The target is S-adenosylmethionine decarboxylase: MMNNWRELAADIIRQRLIVEGTLHSPFTAEQMTKYCSEITKVLNMTSVTAPVCNYDGDYGWCAYMHWKESGMHIYAWDERTPSFFSVDIYTCKYFEPSDAVEYTKNFFGEQLINIVWKE

The starting binder is a nanobody, numbered sequentially rather than by an antibody scheme: EVQLVESGGGLVQPGGSLRLSCAASGFTIDDTTHIHWVRRAPGKGEELVARLNLFIRSTYYADSVKGRFTISADISKNTAYLQMNSLRVEDTAVYYCARERGGGPARNPLEVLGHWGQGTLVTVSS

The two are predicted to dock like this:
Amino acid sequence: MMNNWRELAADIIRQRLIVEGTLHSPFTAEQMTKYCSEITKVLNMTSVTAPVCNYDGDYGWCAYMHWKESGMHIYAWDERTPSFFSVDIYTCKYFEPSDAVEYTKNFFGEQLINIVWKE
Amino acid sequence: EVQLVESGGGLVQPGGSLRLSCAASGFTIDDTTHIHWVRRAPGKGEELVARLNLFIRSTYYADSVKGRFTISADISKNTAYLQMNSLRVEDTAVYYCARERGGGPARNPLEVLGHWGQGTLVTVSS
């Protein structure tokens, strides 16, 4: 399939970052709430609502964080060995990708097995 | 009401050292604060010199100052610092501290800055 990407609105800022990793133990609901709250501060974003966290009985916890600057989605697959998570960040306000990555590393500490990211 | 006041600039010989201070008022420097030092050399645009993210304790330095400059903050004094060692003539500039603004679109690291100090002049000359 050919890539048809072209800028339809080059004046609109759209910064994206995907951060993914594997964990020795599952990404819990308590951790997701804390992660959403802290990364909002780390990236200097403005919360619109409290984090929305839900459990999908087939996969694991997921979360949505709404910022004035757009937001973030998190999905966890806690039935896997090792556990896997994916974080999608999308904003109109510049943030340093390394801040998000370094925060994520620090948040999980020794729970983290591997981490990767893509802009 | 938000203010940032730089001090500590002056005339220094090459190889010398200076410590710049950035006293904050109207807000508290805390773990949500990103402090930046930006300089403007004569006839040049703004250059991001150093950045501190207190939450993750991460720093950024421009390649031109890496190993010579150190950014820090003292939360109890509500003040940020830039320690400048091994100064060169090329470091001559007005130095500003700045913090990120709350919201709104921003394309790059300089556009996120919403509150700037008035600047302090550093002159490195024999």

All structures and binding effects reported here are computed, not measured.

## Design 1: P109->Y

With P109->Y in CDR3, affinity for the target is predicted to decrease. In the starting design, the proline rests against target Y94. The mutant cannot be placed reliably on the target, so its contacts offer no explanation. The starting design remains the running best.

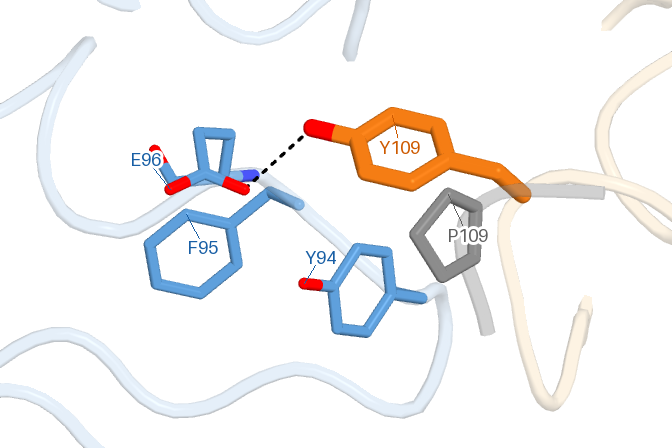
P109->Y beside target Y94, F95 and E96, with the old side chain in gray, the new one in orange and target residues in blue. Here and below, any dashes link polar atoms that lie close in one sampled model; a bond that most other predictions lack is treated as absent in the text.

## Design 2: I56->E/E100->I/G103->N

I56->E/E100->I/G103->N leaves the nanobody a much weaker predicted binder and is dropped. Beforehand, binder I56 lies against target V42, D99 and Y103, binder E100 hydrogen-bonds to target N44, and binder G103 grazes target E69 and K93. No dependable pose emerges for the mutant. A carboxylate in a largely nonpolar patch beside target D99 is plausibly costly, but the mutations are not tested separately.

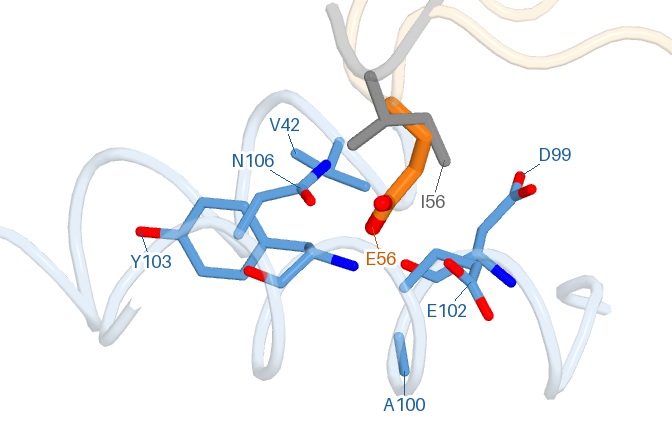
I56->E laid onto the earlier design's pose, near target V42, D99, E102 and Y103.

## Design 3: G103->K

The G103->K mutant looks like a step backward in predicted binding and is not kept. This CDR3 glycine only brushes target E69 and K93, and the mutant's placement is uncertain. Lysine could be repelled by target K93, or the loop may need glycine's flexibility.

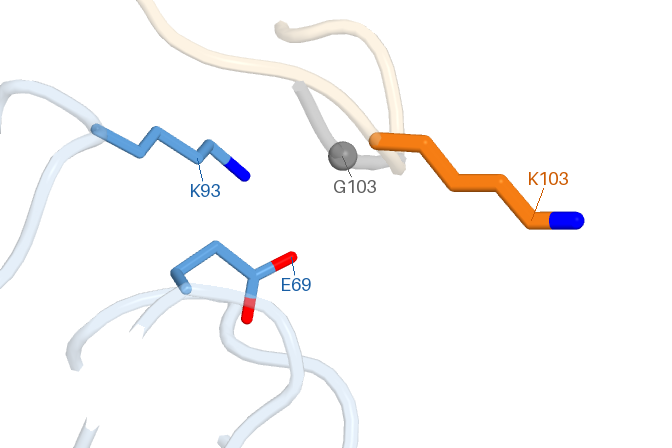
G103->K with target E69 and K93.

## Design 4: G102->S/P105->A/N108->P

G102->S/P105->A/N108->P is expected to strongly disfavor complex formation, so the running best stands. The original CDR3 residues make only glancing contacts: G102 with target N44, T46, E69 and K93, P105 with target I13 and C92, and N108 with target Y94. The mutant has no trustworthy pose. Each mutation adds or removes a glycine or proline, so altered loop shape is a possible cause.

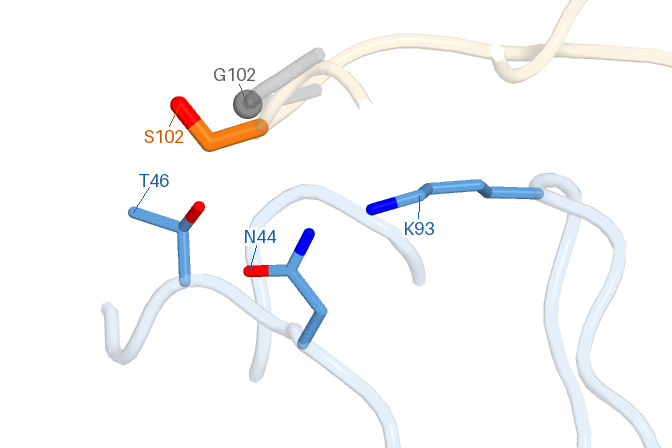
G102->S with target N44, T46 and K93.

## Design 5: S58->K

The binder is modified through S58->K, and its predicted affinity rises. In CDR2, the serine scarcely reaches target D99, whereas lysine hydrogen-bonds to target S98 and lies along S98 and E102. A long, positively charged side chain probably suits this acidic helix. Binder A106 and V112 also gain contact with target K93. This design becomes the running best.

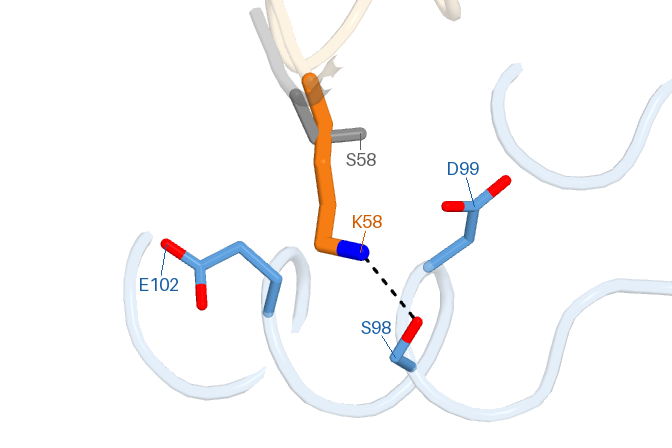
S58->K with target S98, D99 and E102.

## Design 6: G104->N

With G104->N, predicted affinity stays about the same. Glycine and asparagine alike only skim target K93, suggesting that the added amide finds no partner. Binder P105 gains contact with target C92 without evident benefit, and the mutation is not carried forward.

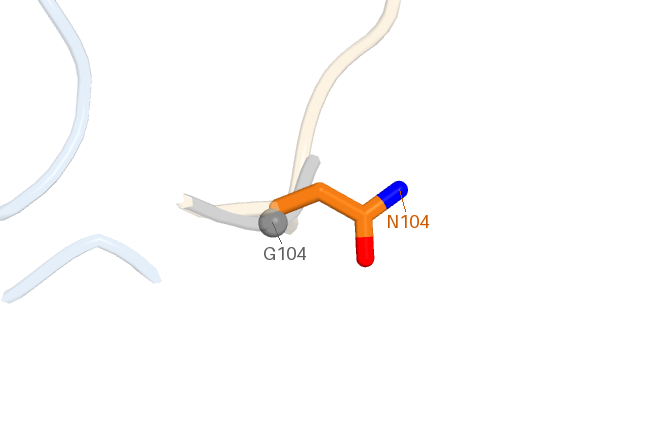
G104->N, with no target residue close enough to be drawn.

## Design 7: T32->D/P105->A/A106->G

T32->D/P105->A/A106->G leaves the nanobody a stronger predicted binder, and all three mutations enter the running best. In CDR1, position 32 gives up packing against target K41 for a faint contact with target N44. In CDR3, A105 settles against target C92, which proline only grazed. Binder G106 keeps the backbone hydrogen bonds to target C92 and Y94 but loses alanine's contact with target K93.

Elsewhere, binder E100 gains packing against target K93, and binder K58 loses its packing against target S98. The smaller CDR3 residues may let the loop fit the target backbone more comfortably, although no single mutation can be credited.

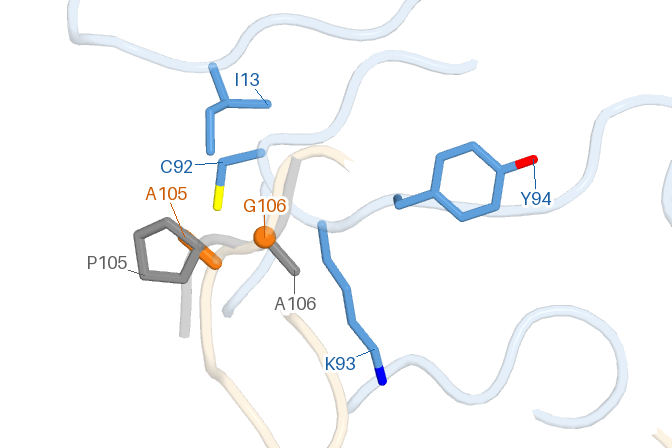
A106->G and P105->A with target I13, C92, K93 and Y94.

## Design 8: D32->S/P109->R/V112->L

In the prediction, the D32->S/P109->R/V112->L mutant looks like a setback, and it is discarded. Binder S32 restores packing against target K41, and binder L112 meets target K93 and Y94 as valine did. Binder R109, however, only skirts target Y94, F95 and E96, giving up proline's packing against Y94. Binder H34, E100 and A105 also lose packing against target N44, K93 and C92, respectively. These scattered losses may outweigh the gain.

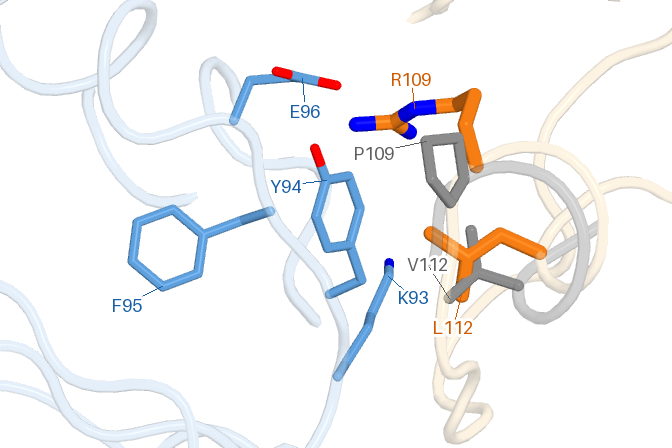
V112->L and P109->R with target K93, Y94, F95 and E96.

## Design 9: G106->K

G106->K is predicted to strongly disfavor complex formation and is not retained. The glycine's backbone hydrogen-bonds to the backbone of target C92 and Y94. Lysine loses this pairing and makes only marginal contact with target I13 and Y94, while binder A105 comes away from target C92. A long side chain apparently keeps the loop from lying close enough to pair.

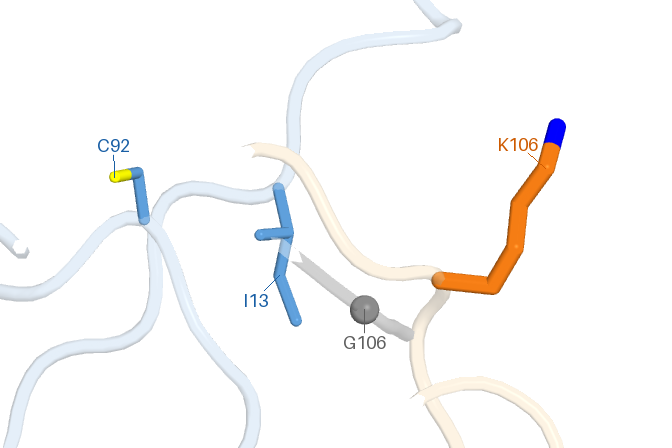
G106->K with target I13 and C92.

## Design 10: P109->Y

When P109->Y is made in the current running best, affinity is predicted to increase. Proline contacts only target Y94, whereas tyrosine spreads across target Y94, F95 and E96 and hydrogen-bonds to the E96 backbone. The broad ring and added polar contact probably more than repay the lost contact between binder V112 and target Y94.

The same mutation is unfavorable in design 1, so its effect evidently depends on one or more of the changes adopted since, at binder positions 32, 58, 105 and 106. Y109 joins the running best.

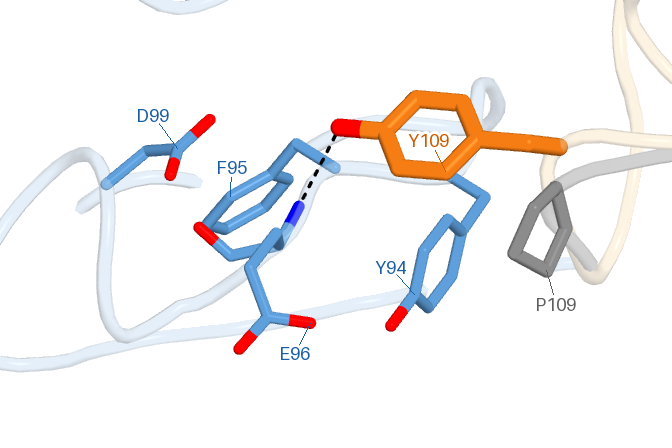
P109->Y with target Y94, F95, E96 and D99.

## Design 11: F55->Y/E100->W/G104->K

F55->Y/E100->W/G104->K leaves a far weaker binder in the prediction and is set aside. Binder Y55 keeps phenylalanine's contacts with target E38, K41 and V42, and binder K104 hardly engages the target. Binder W100 covers target N44, M45, E69 and K93 but forfeits glutamate's hydrogen bond to N44 and salt bridge with K93. Binder H34 and Y109 also lose contact with target L43 and F95, respectively. The lost polar bonds are a plausible cause, though not an isolated one.

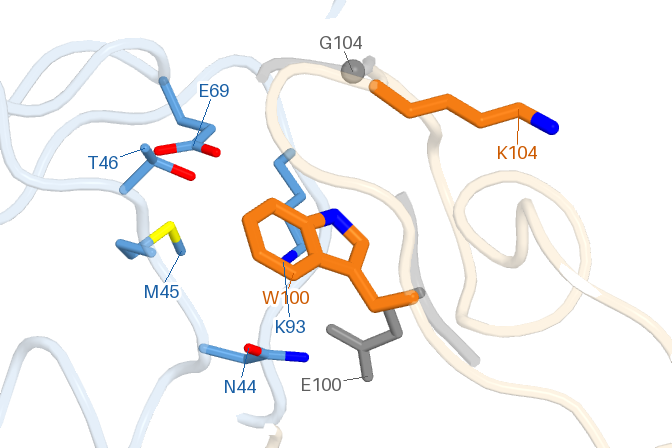
E100->W and G104->K with target N44, M45, T46, E69 and K93.

## Design 12: I56->R

The I56->R mutant looks like a large step backward in computed affinity, so I56 stays. The CDR2 isoleucine nestles against V42, D99 and Y103 on the target's helices, and the mutant yields no reliable pose. Arginine fares badly despite the acidic residues nearby, as does the glutamate-bearing design 2. This suggests that the site prefers a compact hydrophobic side chain to either charge.

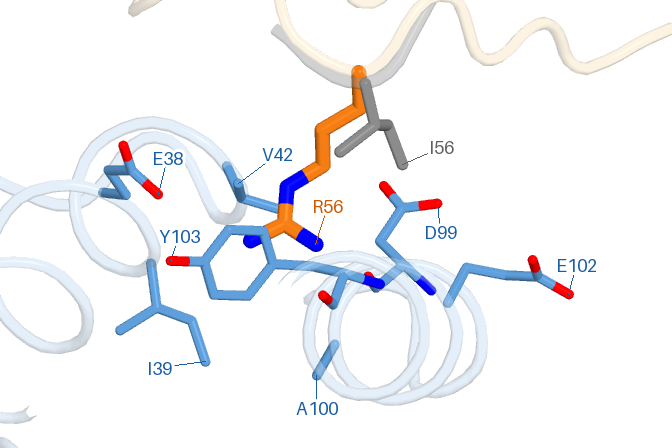
I56->R laid onto the earlier design's pose, near target E38, V42, D99, E102 and Y103.

## Design 13: H34->Y

H34->Y is expected to disfavor complex formation heavily and is rejected. The CDR1 histidine hydrogen-bonds to the backbone of target V42 and sits against target L43 and N44. Tyrosine keeps only the N44 contact and bonds to target D99 instead.

Binder D31 and T33 gain contacts around target K41, V42 and N44, but binder E100 loses packing against target N44 and K93, as does binder Y109 against target F95. The larger ring seems to shift the interface at the expense of CDR3.

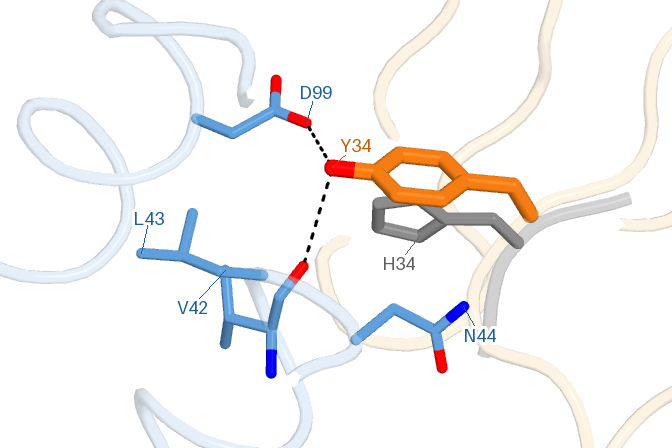
H34->Y with target V42, L43, N44 and D99.

## Design 14: K58->L/G106->A/N108->S

The binder is altered through K58->L/G106->A/N108->S, and its predicted affinity falls sharply. In the running best, which is retained, K58 hydrogen-bonds to target S98, forms a salt bridge with target D99 and lies against target E102. Binder G106 pairs with the target backbone, while binder N108 just brushes target Y94. Leucine cannot make lysine's polar bonds, but without a dependable pose the cause remains unresolved.

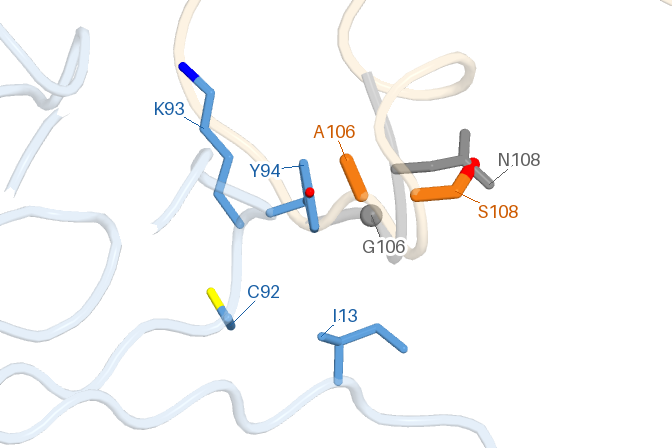
G106->A and N108->S with target I13, C92, K93 and Y94.

## Design 15: N53->E

With N53->E, affinity is expected to decrease, and the asparagine is kept. This CDR2 residue hydrogen-bonds to target D99 and the backbone of target V42, whereas glutamate merely rests against V42. The likely reason is that an amide can donate hydrogen bonds and a carboxylate cannot.

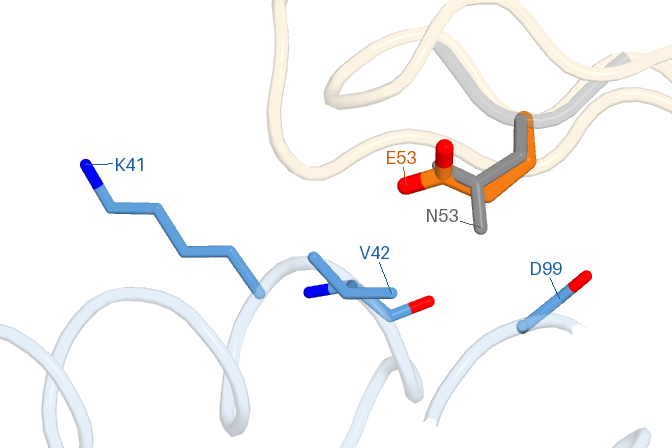
N53->E with target K41, V42 and D99.

## Design 16: K58->A/G106->A/G114->A

K58->A/G106->A/G114->A leaves the nanobody a much weaker modelled binder and is not adopted. Binder A58 loses lysine's interactions with target S98, D99 and E102, keeping only a trace of contact with D99. Binder A106 preserves the backbone pairing, position 114 has no consistent target contact before or after, and binder E100 loses packing against target K93. The contacts point to the removal of binder K58, shared with design 14, but both designs also carry G106->A.

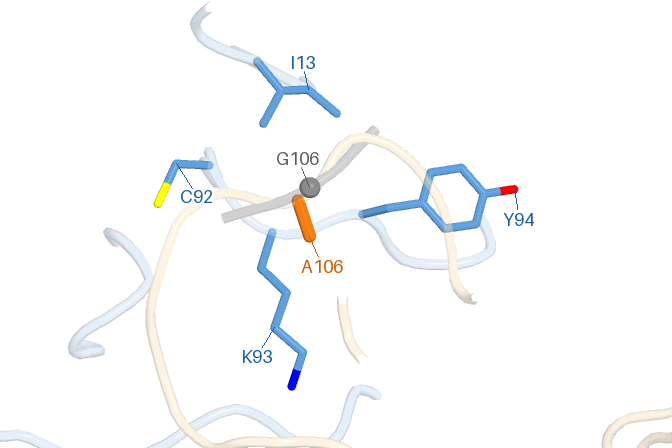
G106->A with target I13, C92, K93 and Y94.

## Design 17: V112->R

The V112->R mutant looks like a major setback in predicted binding, so valine remains. Both CDR3 side chains lie against target K93, but arginine brings a positive charge close to that lysine. It adds hydrogen bonds to the backbone of target L43 and Y94, and binder G103 gains one to target T46. Meanwhile, binder H34 and E100 lose packing against target L43 and K93, respectively. Repulsion and disturbed packing probably outweigh the new bonds.

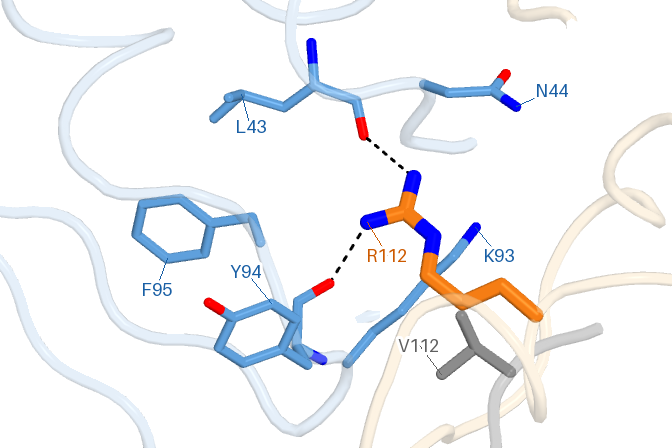
V112->R with target L43, N44, K93, Y94 and F95.

## Design 18: G102->R/A105->W/R107->F

G102->R/A105->W/R107->F is predicted to leave complex formation essentially unaffected and is not carried forward. Binder R102 hydrogen-bonds to target N44, M45 and T46 but approaches the like charge of target K93. Binder W105 extends from target C92 to D11 and I12. Binder F107 covers target D11, I12 and I13 but lacks arginine's hydrogen bond to the backbone of target A10. Binder T33 also loses packing against target K41. Gains and costs may cancel.

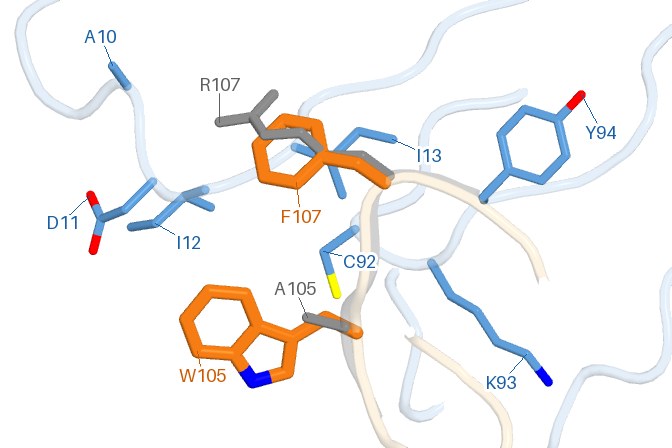
R107->F and A105->W with target A10, D11, I12, I13 and C92.

## The resulting binder and its interface

The overall best is design 10, which carries T32->D/S58->K/P105->A/A106->G/P109->Y. It has a confidently modelled interface and is predicted to bind far better than the starting design.

Its sequence is: EVQLVESGGGLVQPGGSLRLSCAASGFTIDDDTHIHWVRRAPGKGEELVARLNLFIRKTYYADSVKGRFTISADISKNTAYLQMNSLRVEDTAVYYCARERGGGAGRNYLEVLGHWGQGTLVTVSS

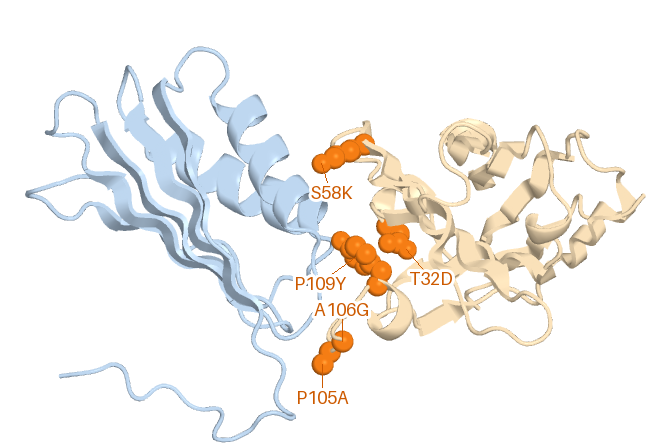
The whole final complex, with the target in pale blue, the binder in pale orange and side chains that differ from the start as orange spheres.

Against the target's helices, the predictions favor hydrophobic packing bordered by hydrogen-bond donors. Binder F55 and I56 cover the patch around target V42, while binder H34 and N53 bond to its backbone. Binder R51, N53, K58 and Y60 engage target D99, and the long, positive side chain at 58 is beneficial as a single mutation.

Against the target's loops, the predictions favor a CDR3 with glycine at 106 for backbone pairing with target C92 and Y94, glutamate at 100 for target N44 and K93, and an uncharged residue such as valine at 112. Tyrosine at 109 covers target Y94 to E96, but helps only in the later sequence background.

The predictions argue against charge at binder position 56, a larger ring at 34, an acid at 53, a long side chain at 106 and a positive charge at 112. Extra contacts alone, such as those from bulky residues at 102, 105 and 107, do not ensure better predicted binding.